A minibinder against a DUF397 domain-containing protein

This site on a DUF397 domain-containing protein posed a problem of mixed chemistry. A small hydrophobic patch lay beside a cluster of carboxylates and a largely nonpolar C-terminal tail, so a partner had to cover greasy surface without stranding the neighbouring charges away from water.

The target sequence was: MATTAKYRPHARGWFTSSRSNNGNQCVEVRFDGDAVLIRDSKYRRNPANRPDEEPVITVTAREWTVFIDSLTERGPATSVLTVHTAEDGHIRLGHGATTLVYTPQEWAAFRAGAIVGEFDRIALPA

The starting binder, 70 residues long, was: SLEMVIAAAKLLPQSIEDYYEFRRHVRRHPHKYDPEKARETLREMRRIIRRRIRVLRRLIREEIERQRQQ

In silico complex, binder last:
């Protein structure tokens, strides 16, 4: 039975919404134990960017659940992840000193995926 | 949108199957898991299922309304 494998989705790496464009302009997410990591695919498209300086937001699984619920249920934002929409429509996702900037299209794809459940993380007992 | 309805309609049955598979797995292997942590995981799975039902119902309602206005 492949039951155990189903409880660790995306353990092999970064993933995006099924509605994202080829993965080269997208919100990228990785589940890593109790951590959830978020990055911007655009950073790696610029060859001048140094891989060891790539900005990565890291949150706990609980903080991620609160954030995903806030996107889905339209409640007041209570997450450690902050979302601000600039006048030009770009979205600034912030955590601590780290800010990731997404186009409206990238964010819309991510938000649509979150709403349908593509970014739900279920904590498995160790 | 219709694409979102389809996506939600695929994910909901998968989450229900995952719940019953994990519940059966825990019952078959009672010494593999901390009972309180297993119960907490099952509770979270049920919460996700309930949310996905609400989302699918909302998306279907919105799609019906959109088609009526065409």
């Amino acid at each position: 039975m492949a039951t155990t494998a189903k409880y660790r989705p995306h353990a092999r790496g970064w993933f995006t919404s099924s509605r994202s464009n080829n993965g080269n302009q997208c919100v990228e997410v990785r589940f890593d134990g109790d951590a959830v990591l978020i990055r911007d695919s655009k950073y790696r498209r610029n060859p001048a960017n140094r891989p060891d300086e790539e900005p990565v937001i890291t949150v706990t699984a609980r903080e991620w659940t609160v954030f995903i619920d806030s996107l889905t249920e339209r409640g007041p934002a209570t997450s450690v992840l902050t979302v601000h929409t600039a006048e030009d429509g770009h979205i600034r996702l912030g955590h601590g000193a780290t800010t990731l900037v997404y186009t409206p299209q990238e964010w819309a794809a991510f938000r649509a995926g979150a709403i349908v459940g593509e970014f739900d993380r279920i904590a498995l007992p160790a | 949108s219709l694409e979102m309805v389809i996506a939600a309609a695929k994910l909901l049955p998968q989450s229900i199957e995952d719940y019953y598979e994990f519940r059966r797995h825990v019952r078959r292997h009672p010494h593999k898991y901390d009972p309180e942590k297993a119960r907490e995981t099952l509770r979270e799975m049920r919460r996700i299922i309930r949310r996905r039902i609400r989302v699918l119902r909302r998306l279907i309602r919105e799609e019906i309304e959109r088609q009526r206005q065409q």

Every structure was computed, and every verdict on binding came from a prediction about the interface rather than a measurement. Each step mutated the best design so far, and only improvements were carried forward. Mutated residues always belonged to the binder, and their contact partners to the target.

The first step changed serine 15 to alanine and arginine 47 to tyrosine. Ser15, in the first helix, had no stable partner, while Arg47, in the second, formed a salt bridge with the target's Asp69. The pair was predicted to favor complex formation, and both were kept. Ala15 remained free, whereas Tyr47 lay against Asp69 and hydrogen-bonded to it. A ring that added packing while retaining a polar contact probably helped, though alanine may also have steadied the helix.

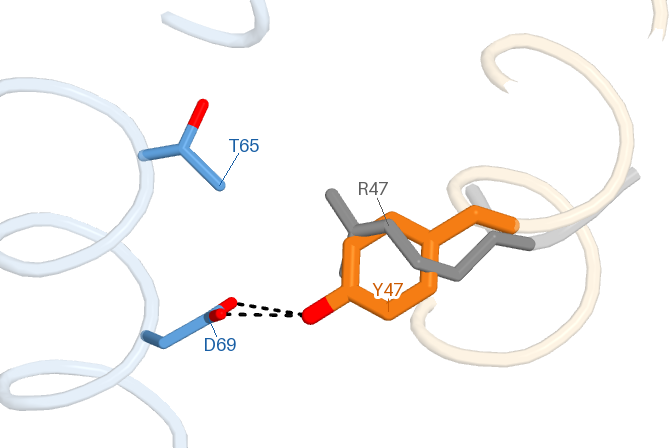
Arginine 47 to tyrosine beside Thr65 and Asp69, with the old side chain gray, the new one orange and target residues blue. In every panel, a dashed line is a polar contact in that particular model; the text follows the consensus of the predictions, so the two can differ.

Next came leucine 11 to tyrosine and methionine 45 to serine. Leu11 had rested on the target's Val116 and Gly117, and Met45 on Tyr7 and Ile122. This variant was predicted to bind more strongly and became the best design so far. In a shifted pose, Tyr11 covered Val116 and hydrogen-bonded to Glu118, while Ser45 only grazed Ala123. The binder's Phe22, His25 and Tyr33 gained contacts along the target's tail. Either tyrosine's reach or the room left by methionine could have encouraged this fit.

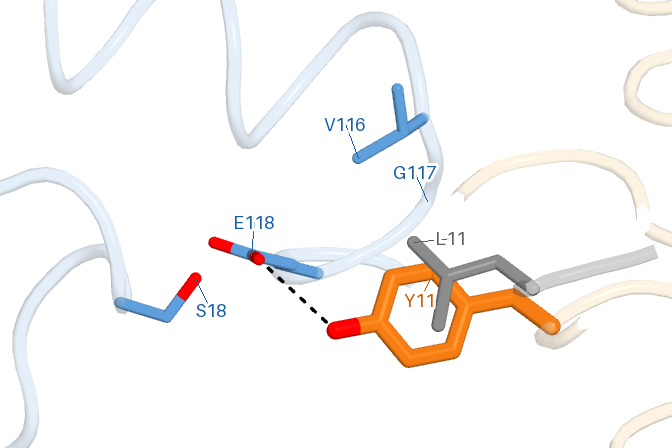
Leucine 11 to tyrosine, with the target's Val116, Gly117 and Glu118.

Tyrosine 47 to arginine was then paired with valine 55 to threonine. Tyr47 had touched the target's Thr65 and Asp69, and Val55 its Ile115. The modelled result was a far looser partner. Arg47 recovered its salt bridge, and Thr55 still met Ile115. Losing the ring's packing and setting a hydroxyl against a hydrophobic side chain were both plausible costs.

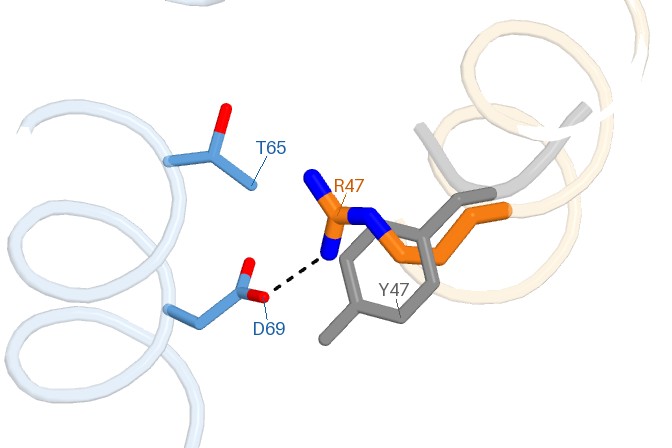
Tyrosine 47 to arginine, with the target's Thr65 and Asp69.

The following step changed arginine 51 to glutamate. From the second helix, Arg51 had bridged the target's Asp69 and Asp120, leaned on Ile68 and hydrogen-bonded to the Thr65 backbone. The variant performed far worse in the prediction. It could not be placed reliably on the target, but repulsion between glutamate and the two aspartates was the likely cause.

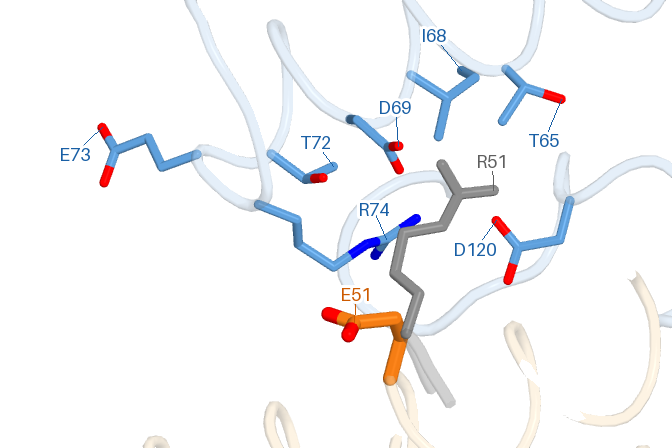
Arginine 51 to glutamate, with target residues including Asp69 and Asp120.

Histidine 25 to glycine came with lysine 32 to glutamine. His25 had lain against the target's Pro125, and Lys32, in the binder's loop, against Thr3. The computed hold was essentially unchanged, and neither was kept. Gly25 had no lasting contact, while Gln32 preserved a backbone hydrogen bond to Thr3, suggesting that the original side chains contributed little.

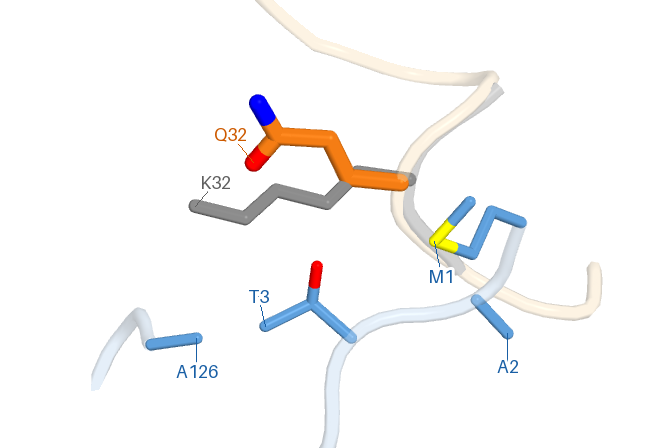
Lysine 32 to glutamine, with the target's Met1, Ala2, Thr3 and Ala126.

Methionine 4 to leucine was combined with tyrosine 47 to arginine. Met4 had spanned the target's Ala112, Ile115 and Val116, while Tyr47 sat on Thr65 and Asp69. The prediction was a greatly inferior binder. The pose moved, Leu4 reached only Val116, and Arg47 scarcely met its neighbours. Branched leucine may have lacked methionine's reach, though this was also the second large loss involving Arg47.

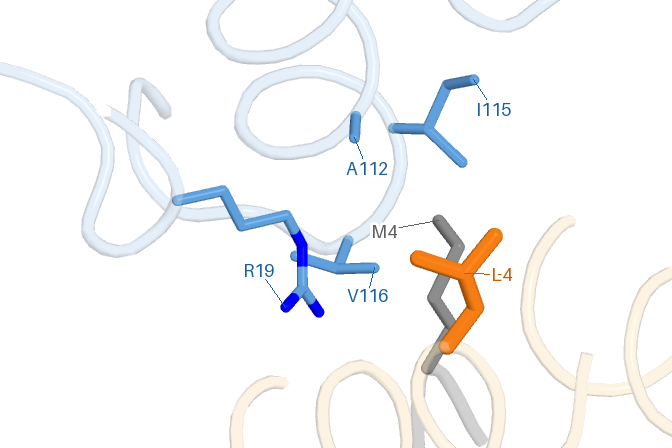
Methionine 4 to leucine, with the target's Ala112, Ile115 and Val116.

Aspartate 18 to asparagine altered a first-helix residue that had paired with the target's Arg8 and touched Ile122 and Leu124. The mutation was predicted to favor the complex and was carried forward. Asn18 gave up the salt bridge, settled against Ile122 and Ala123, and hydrogen-bonded to the Ala123 backbone. A neutral side chain was probably cheaper than a carboxylate to strip of water beside this nonpolar tail.

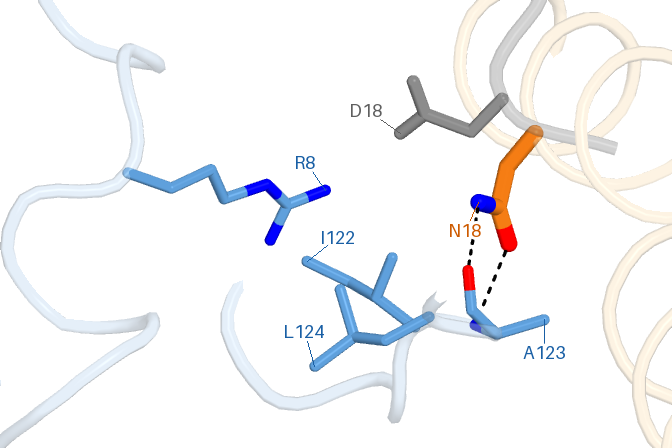
Aspartate 18 to asparagine, with the target's Arg8, Ile122, Ala123 and Leu124.

The next step made methionine 4 to alanine and arginine 52 to methionine together. Met4 had covered the hydrophobic patch, while Arg52 had paired with the target's Asp120 and hydrogen-bonded to the backbone of Ile115 and Val116. Predicted binding was weaker than for the best design so far. Ala4 merely brushed Arg19 and Val116, as Met52 did Gly117 and Asp120. Lost hydrophobic cover, lost polar bonds or both could have been responsible.

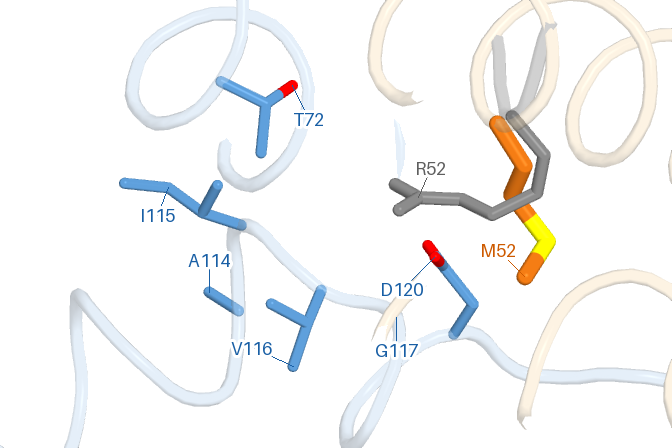
Arginine 52 to methionine, with the target's Ile115, Val116, Gly117 and Asp120.

Lysine 37 to arginine and leucine 59 to tyrosine followed, both in the second helix. Lys37 had paired with the target's Asp34, and Leu59 had touched Ile115. The model indicated a looser partner. Both new residues retained those contacts, and although the binder's Met4, Asn18 and Tyr33 lost some packing, the cause was unclear.

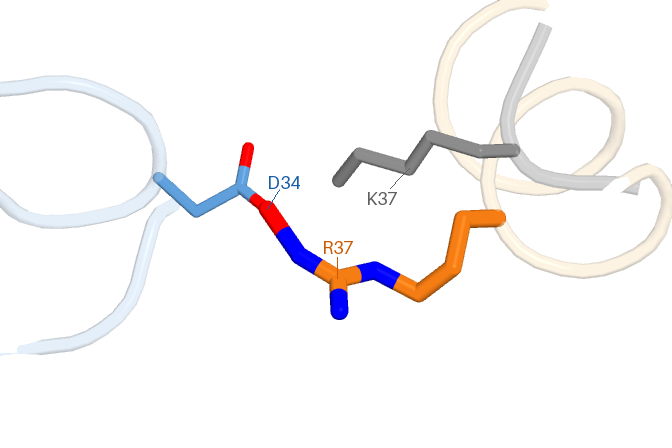
Lysine 37 to arginine, with the target's Asp34.

Glutamate 44 to alanine was tried with arginine 52 to phenylalanine. Glu44 had formed a salt bridge with the target's Arg121, and Arg52 with Asp120. This variant was predicted to perform far worse. The binder adopted a different pose, with Ala44 on the target's His10 and Phe15, and Phe52 on Val116. Removing two charge pairs and arginine's bonds to the target backbone may have left too little to specify the original orientation.

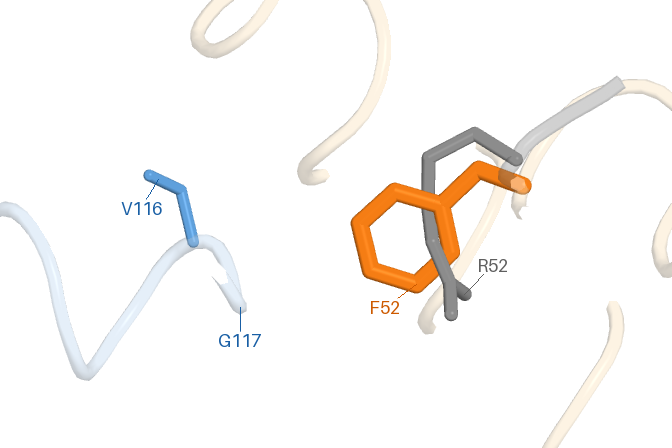
Arginine 52 to phenylalanine near the target's Val116 and Gly117, with the old binder superimposed on the new pose.

Glutamate 3 to aspartate and tyrosine 11 to arginine came next. Glu3 had paired with the target's Arg19, and Tyr11 had covered Val116 through Glu118. The modelled hold stayed about the same, so neither was retained. Asp3 kept the salt bridge, while Arg11 touched Gly117 and hydrogen-bonded to Tyr7, perhaps compensating for the missing ring.

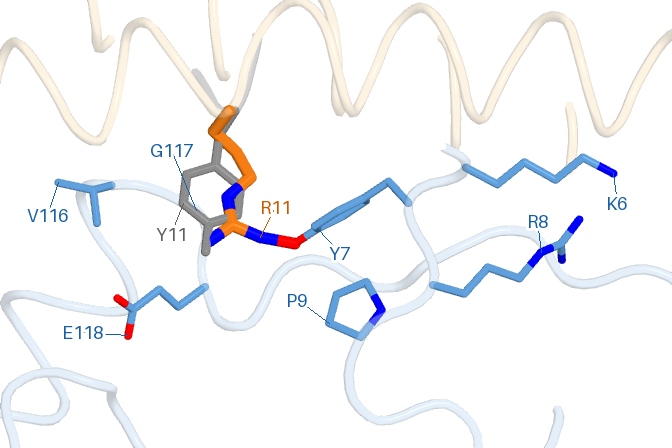
Tyrosine 11 to arginine, with target residues including Tyr7, Val116 and Gly117.

Arginine 51 to tyrosine replaced the residue that bridged the target's Asp69 and Asp120. The computed outcome was a far inferior binder. In a shifted pose, Tyr51 rested on Ile68 and Asp69, but both salt bridges were gone. Aromatic packing apparently could not substitute for positive charge between two carboxylates.

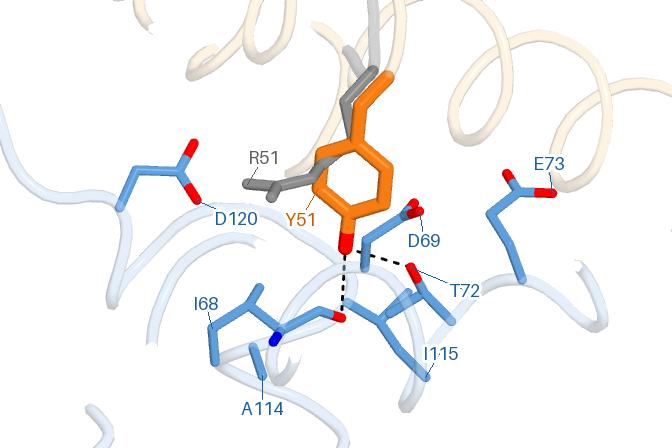
Arginine 51 to tyrosine, with the target's Ile68, Asp69 and Asp120.

Lysine 10 to glutamate reversed a charge on the first helix, at a position with no consistent target contact. Complex formation was predicted to be unaffected, and lysine stayed. Glu10 likewise found no partner, so either charge was presumably accommodated by solvent.

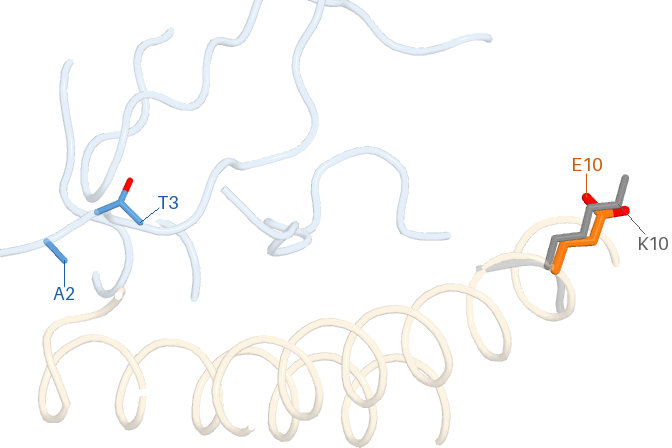
Lysine 10 to glutamate, with the target's Ala2 and Thr3.

Asparagine 18 to serine shortened the residue that touched the target's Ile122 and hydrogen-bonded to Ala123. The variant was expected to bind about as strongly, and asparagine remained. Ser18 only skimmed Ile122, Ala123 and Leu124. The earlier gain here therefore probably owed more to removing aspartate's charge than to asparagine's hydrogen bond.

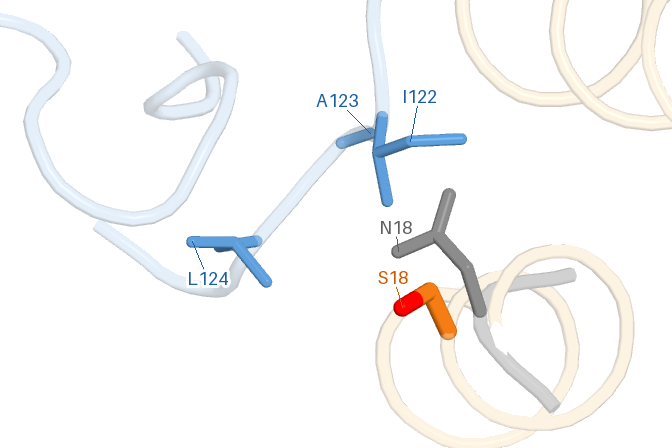
Asparagine 18 to serine, with the target's Ile122, Ala123 and Leu124.

Alanine 7 to valine accompanied arginine 51 to glutamate. Ala7 had touched the target's Val116, and Arg51 its two aspartates. The prediction was a much looser partner. Val7 still met Val116, but Glu51 sat close to the like charges of Asp69 and Glu73. Repulsion seemed sufficient explanation, since this glutamate had also been very costly alone.

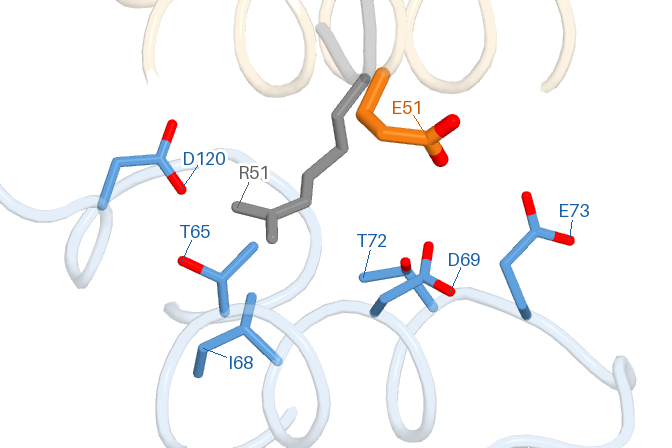
Arginine 51 to glutamate, with the target's Asp69, Glu73 and Asp120.

Alanine 8 to tyrosine enlarged a first-helix residue that lay against the target's Val116. Its predicted performance fell far below the best design so far. No dependable pose emerged, but the ring probably had no room where the helix approached the patch so closely.

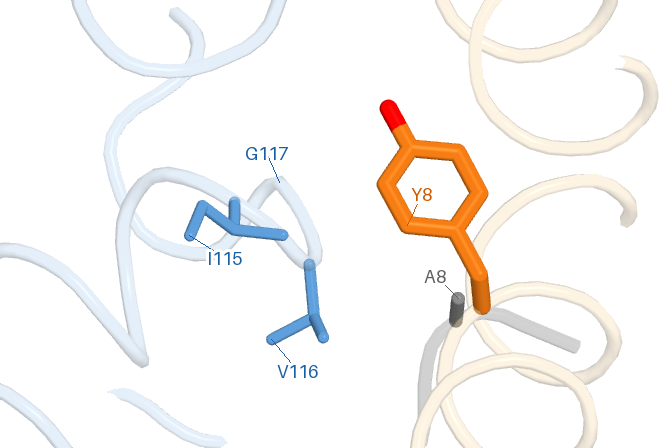
Alanine 8 to tyrosine, with the target's Ile115, Val116 and Gly117.

Phenylalanine 22 to leucine was joined with arginine 51 to tyrosine. Phe22 had covered the target's Ala123 through Pro125, while Arg51 held Asp69 and Asp120. The computed hold loosened. Leu22 touched only Pro125, and Tyr51 lay against Ile68, Asp69 and Asp120, hydrogen-bonding to the last. That bond may have made the loss milder than with Tyr51 alone, though leucine's part was uncertain.

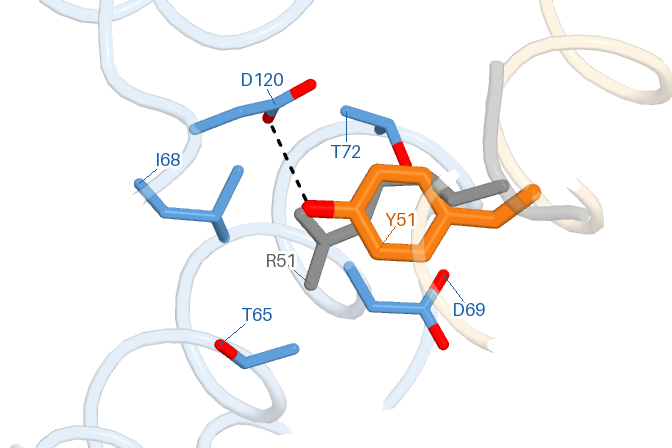
Arginine 51 to tyrosine, with the target's Thr65, Ile68, Asp69 and Asp120.

The best design overall came from the seventh step and carried Tyr11, Ala15, Asn18, Ser45 and Tyr47. It was predicted to bind far better than the starting design, with a confidently modelled interface.

Its sequence was: SLEMVIAAAKYLPQAIENYYEFRRHVRRHPHKYDPEKARETLRESRYIIRRRIRVLRRLIREEIERQRQQ

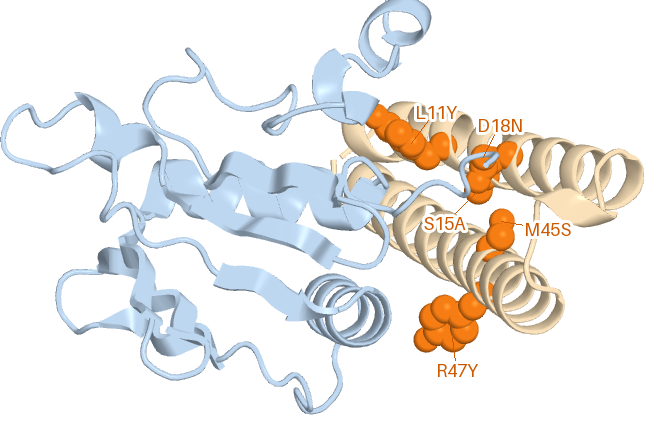
The final complex, with the target pale blue, the binder pale orange and side chains that differ from the start as orange spheres.

The predictions most clearly favored arginine at binder position 51, between the target's Asp69 and Asp120, where glutamate and tyrosine were both costly. They also favored tyrosine at 47 against Thr65 and Asp69, and arginine at 52 against Asp120 and the nearby backbone, although that evidence came only from paired mutations.

Over the target's Ile115 and Val116, the favored binder kept a small Ala8 and avoided a bulky ring there. Paired mutations also supported a long, flexible Met4 and aliphatic Val55 and Leu59, while position 11 accepted tyrosine or arginine. Along the target's tail, the predictions preferred a neutral polar residue to aspartate at binder position 18, with Phe22 supplying packing nearby, whereas positions 10, 25 and 32 tolerated the changes tried.